Design review of a nanobody against an actinomycete luciferase family protein

Target sequence, possibly a single domain of the protein: MSDDHGDVLWEAFVIALLAVGPVAERRSRYGDKPALFTASREIAHMEAPGVIDLRITRAGWRQVQEHFSGDPAVRRDPSRRDWIELHVSSSADLDRLGGLLAAALAANS

Starting nanobody sequence: QVQLQESGGGLVQAGGSLRLSCAASGSTSNINVMGWYRQAPGKQRELVAHSVSDGRTRYADSVKGRFTISRDNAKNTVYLQMNSLKPEDTAVYYCNAWRFSSGIRLESYWGQGTQVTVSS

Modelled complex:
């Protein structure tokens, strides 16, 4: 059975990203999972319930890392190059991530 | 700050219709997404519909074909036309709005909720 809590958090993430800028929901090119695309590329997908991979790029991360590197929802592995992992447990996690989402949209437009 | 004022809830017979309204006031620039959630007793709050300022909409599967969300961007008001109501639609309906102008934080806002009761 699908985790209904994870689907709710993905819906909240989609709404949060749409609040910042234009994206379209499609199936991920990386597997059978929901994803969000800018006009140019896949920018996010749900890896597991409440776990979202976001394409920030190395350049985009450098612009925002001072504010977000210590955020408990944000997991950065430098070896992953352009992607970060977001661990979202509630909509409050998304509220404080607006600047990170905006940087990701800007980096992938 | 943004304030959301809901109206239009009430008691209606199954098969009937209601129209909910939600007006945003205060600092209303850059409200990019407005929508409706509902919560029935003992259940989690669920998305009903949302409207993006560019005209795109999304609906929960359970309401597609029966509910229509619309938005007046100039008035920062969102509407939910609910047709063919069923007892399962009984819930408190909450207006929600998301604002982002710049900076670090998204701003999300919720109304107080309006009760919709559908009797058989």

Both chains are numbered sequentially, without an antibody numbering scheme. The site lies mainly on two helical stretches of the target, one presenting Ile15, Ala16, Leu18, Ala19 and Val20, the other running from Asp95 to Ala102. The nanobody's CDR3 spans both, while CDR1 and CDR2 meet the first, and the binder's Arg58 forms a salt bridge with the target's Glu25. All structures and effects on binding here are computed from a model of the interface, and none is measured. Each mutant is compared with the incumbent, the best design up to that point.

Consider L106I in CDR3, which is predicted to worsen binding greatly. The binder's Leu106 lies against the target's Ala16, Val20, Asp95 and Gly98, and shares a backbone hydrogen bond with Asp95. The mutant cannot be placed reliably on the target. Isoleucine branches closer to the backbone, which may fit poorly in this version of the loop.

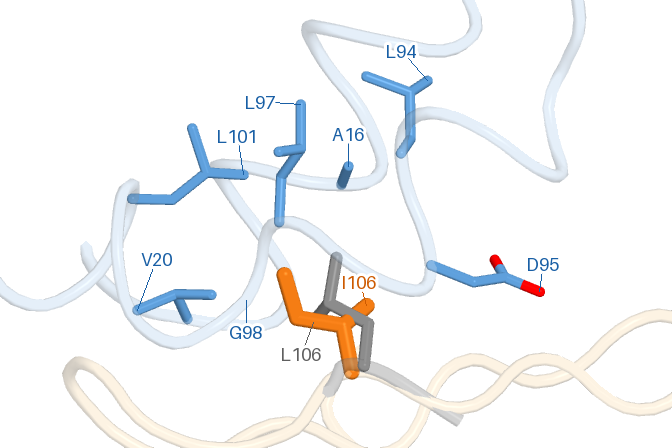
L106I laid onto the earlier design's pose, with the old side chain gray, the new one orange, and target residues including Ala16, Val20 and Asp95 blue. Each close-up shows one of several predicted models, with close polar atoms joined by dashes; the discussion ignores those that don't recur across predictions.

Relative to the incumbent, W98Y in CDR3 makes the nanobody a better predicted binder. Trp98 covers the target's Ile15, Ala16 and Ala19, and tyrosine keeps Ile15 and Ala19. The lost contact does not explain the gain, though a smaller aromatic ring may sit more easily against this helix. W98Y is carried forward.

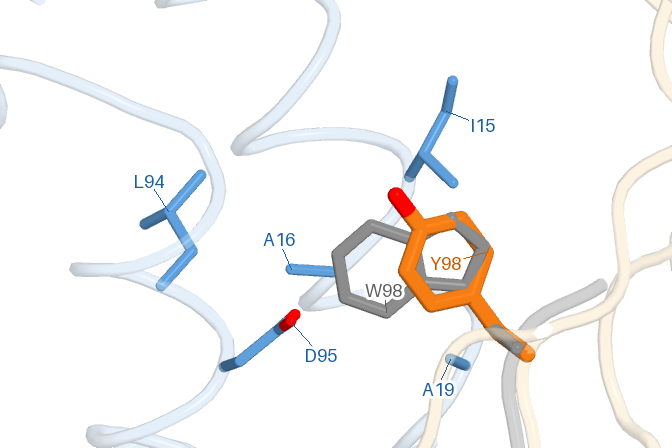
W98Y beside the target's Ile15, Ala16 and Ala19.

With Y98D, the binder is expected to hold the target far less firmly. The ring that rests on the target's Ile15 and Ala19 is gone, and no dependable pose emerges. A short, charged side chain is probably a poor partner for this nonpolar patch.

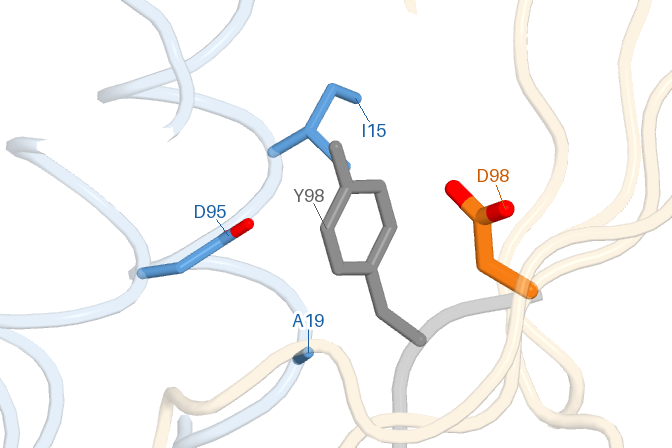
Y98D near the target's Ile15, Ala19 and Asp95.

Consider L106F, which sharply weakens predicted binding. In the incumbent, Leu106 touches the target's Ala16 and Asp95 and retains its backbone bond, whereas the mutant's placement is uncertain. Phenylalanine is also hydrophobic, so its bulk and rigid shape are the likelier problem between the helices.

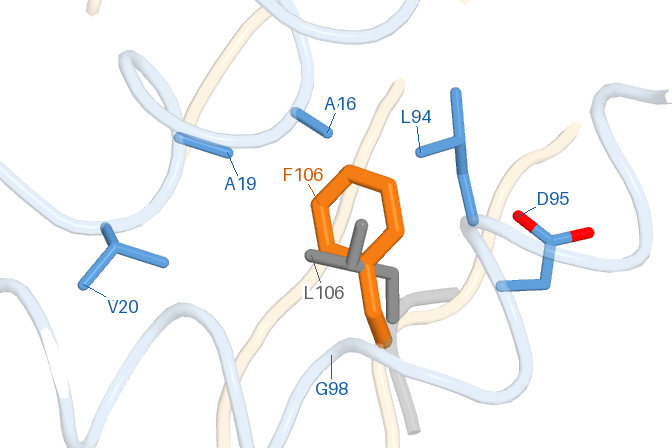
L106F among the target's Ala16, Val20, Asp95 and Gly98.

Against the incumbent, N32M in CDR1 gives a much poorer binder in the model. Asn32 both touches the target's Ala19 and hydrogen bonds to its backbone; methionine keeps only the touch. Elsewhere the binder gains contacts with the target's Glu11, Ala16 and Pro22 and loses others with Leu18, Val20 and Phe68. The missing hydrogen bond may have helped hold this edge of the interface in register.

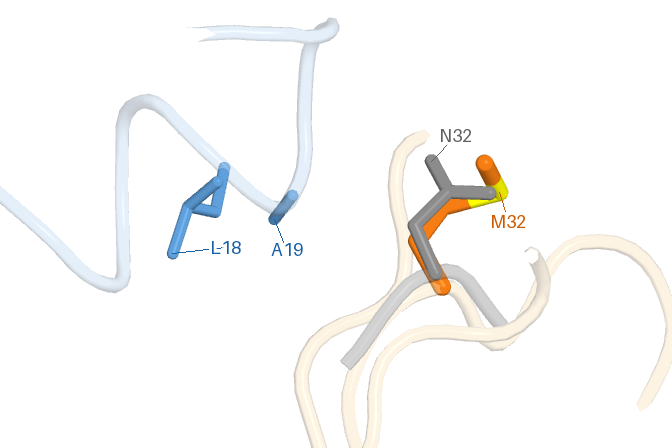
N32M beside the target's Leu18 and Ala19.

With Y98E, the computed hold on the target is far weaker. The model finds no convincing pose to replace the one with Tyr98 on the target's Ile15 and Ala19. Glutamate reaches farther than aspartate yet fares similarly, suggesting that a carboxylate is unwelcome here, perhaps also because the target's Asp95 is nearby.

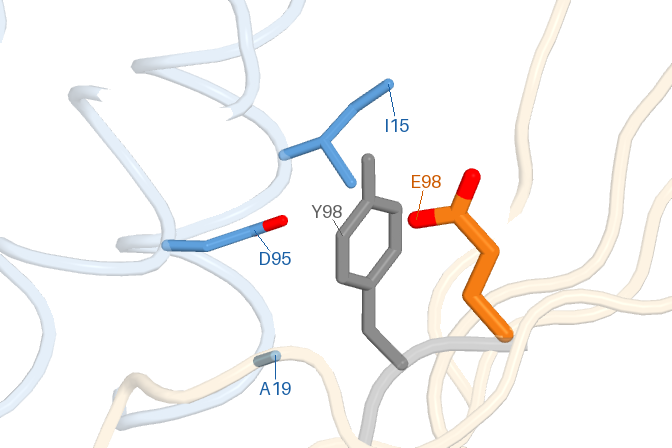
Y98E near the target's Ile15, Ala19 and Asp95.

Consider L106Q, which is expected to cost a great deal of binding. Glutamine keeps leucine's contacts with the target's Ala16 and Asp95, including the backbone bond, and adds Gly98, while the binder's Phe100 picks up the target's Gly99. These contacts do not account for the loss. A plausible cause is the penalty for burying a polar amide in largely nonpolar surroundings.

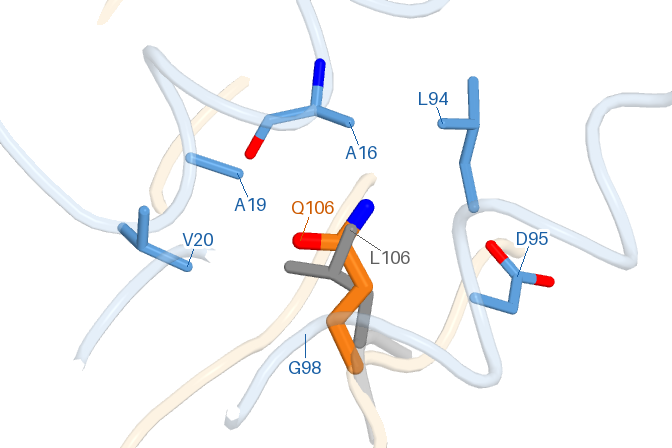
L106Q among the target's Ala16, Asp95 and Gly98.

Compared with the incumbent, F100L in CDR3 yields a far poorer predicted binder. Phe100 bridges the helices, touching the target's Val20, Gly98 and Ala102. Leucine no longer reaches Ala102, and the binder's Ile104 loses the target's His67 and Phe68. The broad ring seems to cover a shallow surface that leucine cannot fill.

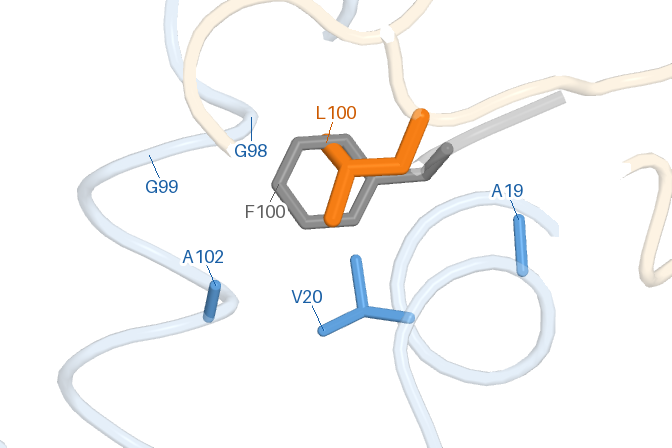
F100L against the target's Val20, Gly98 and Ala102.

With L106I, now alongside Tyr98, the binder is predicted to hold the target more firmly. Isoleucine keeps the target's Ala16 and Asp95 and the backbone bond, and adds Val20 and Gly98. This comes despite the binder's Tyr98 losing the target's Ala19, and Ile104 losing His67 and Phe68. Only W98Y separates this mutant from the earlier L106I, so the two positions appear coupled, perhaps because tyrosine leaves room that tryptophan does not. L106I joins the incumbent.

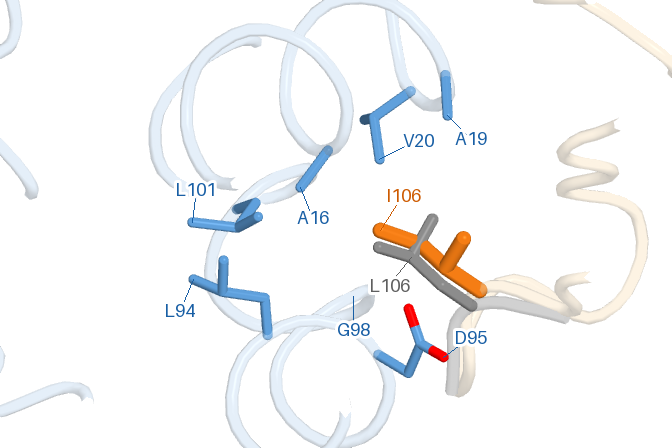
L106I among the target's Ala16, Val20, Asp95 and Gly98.

Consider I104L in CDR3, which leaves predicted binding about where it is. Both residues make backbone hydrogen bonds with the target's Gly98 and Gly99. Leucine also reaches the target's His67 and Phe68, and the binder's His50 gains the target's Ile15, without evident benefit. The backbone pairing may matter more than the choice between these isomers. The incumbent keeps Ile104.

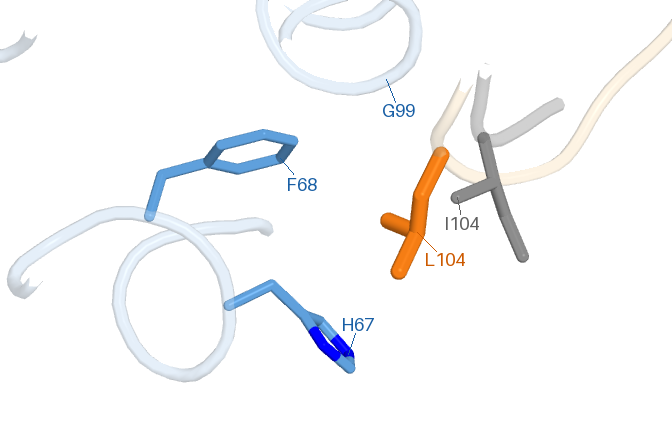
I104L beside the target's His67, Phe68 and Gly99.

Relative to the incumbent, N32R makes the nanobody a much poorer computed binder. Asn32 has its hydrogen bond to the backbone of the target's Ala19, while the mutant has no trustworthy pose. Arginine can donate hydrogen bonds too, but its much longer side chain may not find a partner in this setting.

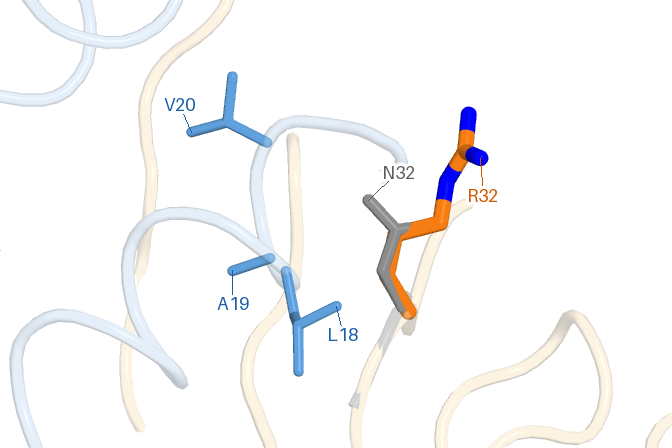
N32R laid onto the earlier design's pose, near the target's Leu18, Ala19 and Val20.

With N32R, R56T, S101A and I104L together, the binder is modelled to hold the target more firmly. Arg32 now hydrogen bonds to the backbone of the target's Leu18 and lies along Ala19, Val20 and Gly21. In CDR2, Thr56 gives up the bond that Arg56 makes to the backbone of the target's Val23. Binder residue 101 makes no lasting contact as serine or alanine, and Leu104 keeps its backbone bonds while adding the target's His67.

Removing Arg56 might free space or ease charge repulsion for Arg32, but no mutant tests this, and no single substitution can be credited. All four are carried forward.

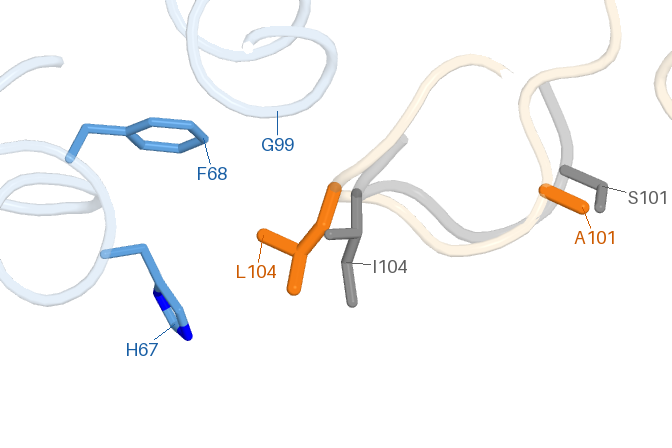
I104L and S101A, shown with the target's His67, Phe68 and Gly99.

Consider Y98L, F100L, L104F and S108D, a CDR3 combination predicted to worsen binding severely. In the incumbent, Tyr98 meets the target's Ile15, Phe100 spans Val20, Gly98 and Ala102, Leu104 touches His67, and Ser108 hydrogen bonds to Asp95. The mutant cannot be positioned with any certainty. F100L was already damaging alone, and Asp108 could repel the target's Asp95, but the blame cannot be apportioned.

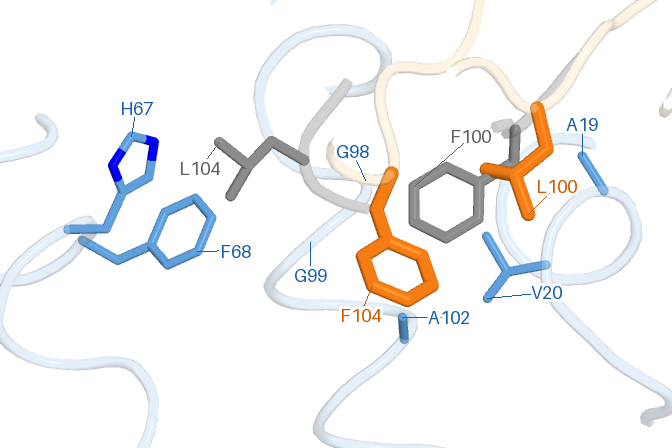
L104F and F100L near the target's Val20, His67, Phe68 and Ala102.

Against the incumbent, I106Y produces a far weaker predicted binder. Ile106 nestles among the target's Ala16, Ala19, Val20, Asp95 and Gly98, and the tyrosine mutant yields no reliable complex. As with phenylalanine, a ring is probably too large for this space.

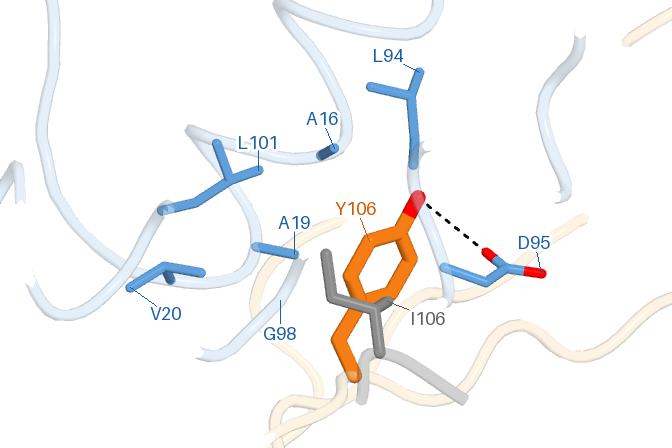
I106Y among the target's Ala16, Ala19, Val20 and Asp95.

With R32K, the binder is expected to grip the target much less firmly. Arg32 bonds to the backbone of the target's Leu18 and runs along Ala19 to Gly21; with lysine, the pose is unresolved. The positive charge is retained, so the reach and hydrogen bonding geometry of arginine's flat guanidinium group probably matter.

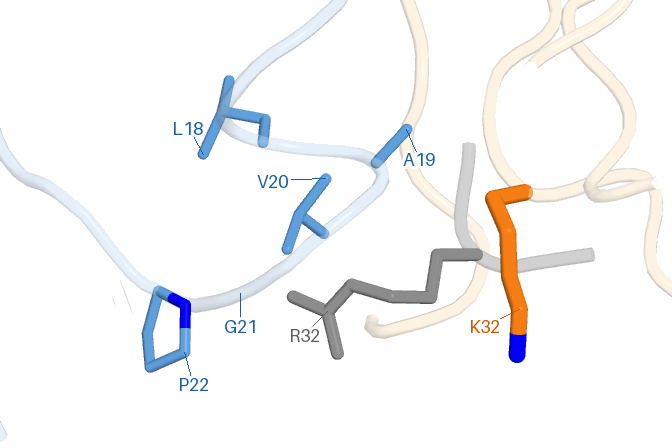
R32K beside the target's Leu18, Ala19, Val20 and Gly21.

Consider R32L, which causes a large drop in computed binding. Leucine cannot reproduce arginine's bond to the backbone of the target's Leu18, and the model offers no credible placement. Together with N32M, this suggests that a nonpolar side chain is not enough here.

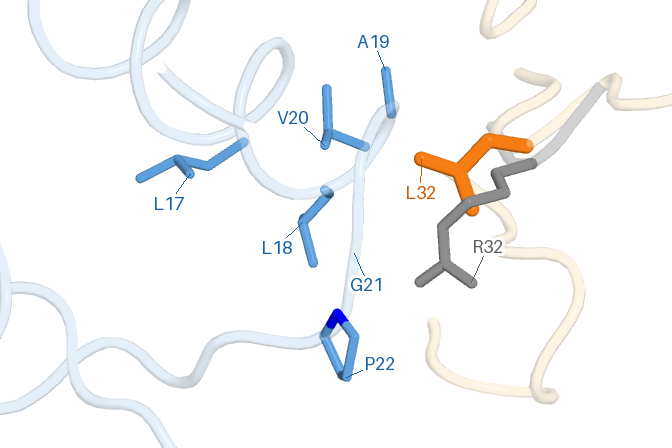
R32L laid onto the earlier design's pose, near the target's Leu18, Ala19, Val20 and Gly21.

Relative to the incumbent, I106L gives a poorer predicted binder, by a smaller margin than tyrosine does. Leucine retains the target's Ala16 and Asp95 and the backbone bond, but loses Ala19, Val20 and Gly98. With Tyr98 in the binder, isoleucine again appears to fill the space better, and it stays.

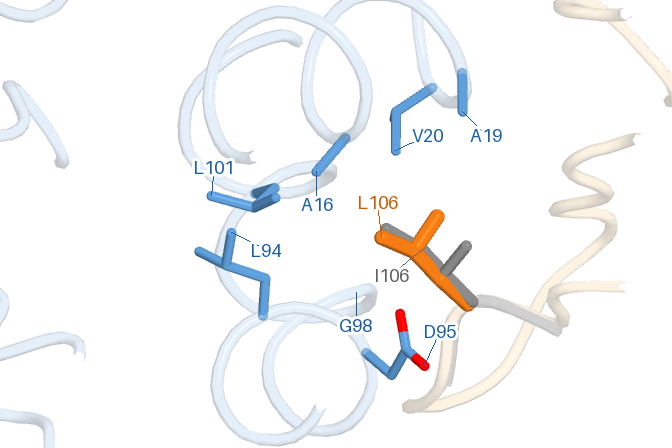
I106L among the target's Ala16, Ala19, Val20, Asp95 and Gly98.

The best design overall carries N32R, R56T, W98Y, S101A, I104L and L106I. Its interface is modelled with confidence, and it is predicted to bind far better than the starting nanobody.

Final sequence: QVQLQESGGGLVQAGGSLRLSCAASGSTSNIRVMGWYRQAPGKQRELVAHSVSDGTTRYADSVKGRFTISRDNAKNTVYLQMNSLKPEDTAVYYCNAYRFASGLRIESYWGQGTQVTVSS

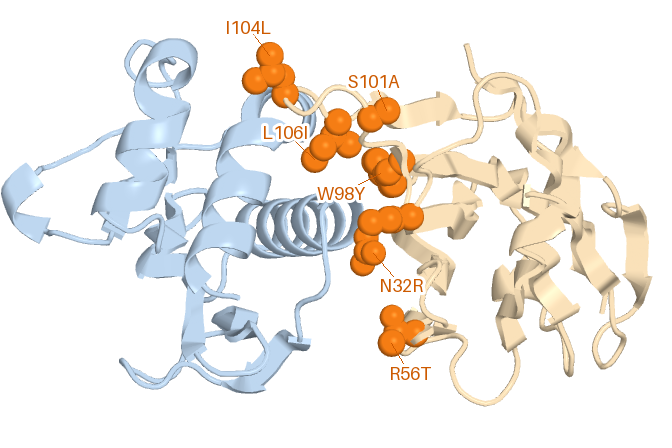
The final complex, with the target pale blue, the binder pale orange, and side chains that differ from the start as orange spheres.

For this target, the predictions favor a CDR3 that lays well-fitted hydrophobic side chains across both helices. They prefer tyrosine to tryptophan at binder position 98, over the target's Ile15, and phenylalanine to leucine at binder position 100, across the target's Val20, Gly98 and Ala102. Binder position 106 needs a branched aliphatic residue, with isoleucine preferred alongside Tyr98 and leucine alongside Trp98. Position 104 accepts either isomer while its backbone pairs with the target's Gly98 and Gly99.

At binder position 32, the predictions favor a side chain that hydrogen bonds to the target's backbone at Leu18 or Ala19: asparagine in the starting context, or arginine in the company of Thr56, Ala101 and Leu104. The binder's Arg58 salt bridge to the target's Glu25 and Ser108 bond to the target's Asp95 are present at both start and finish, though neither is tested alone. The models argue against acidic residues at binder position 98, rings or glutamine at 106, and methionine, leucine or lysine at 32, and against assuming that a substitution behaves the same way in a new background.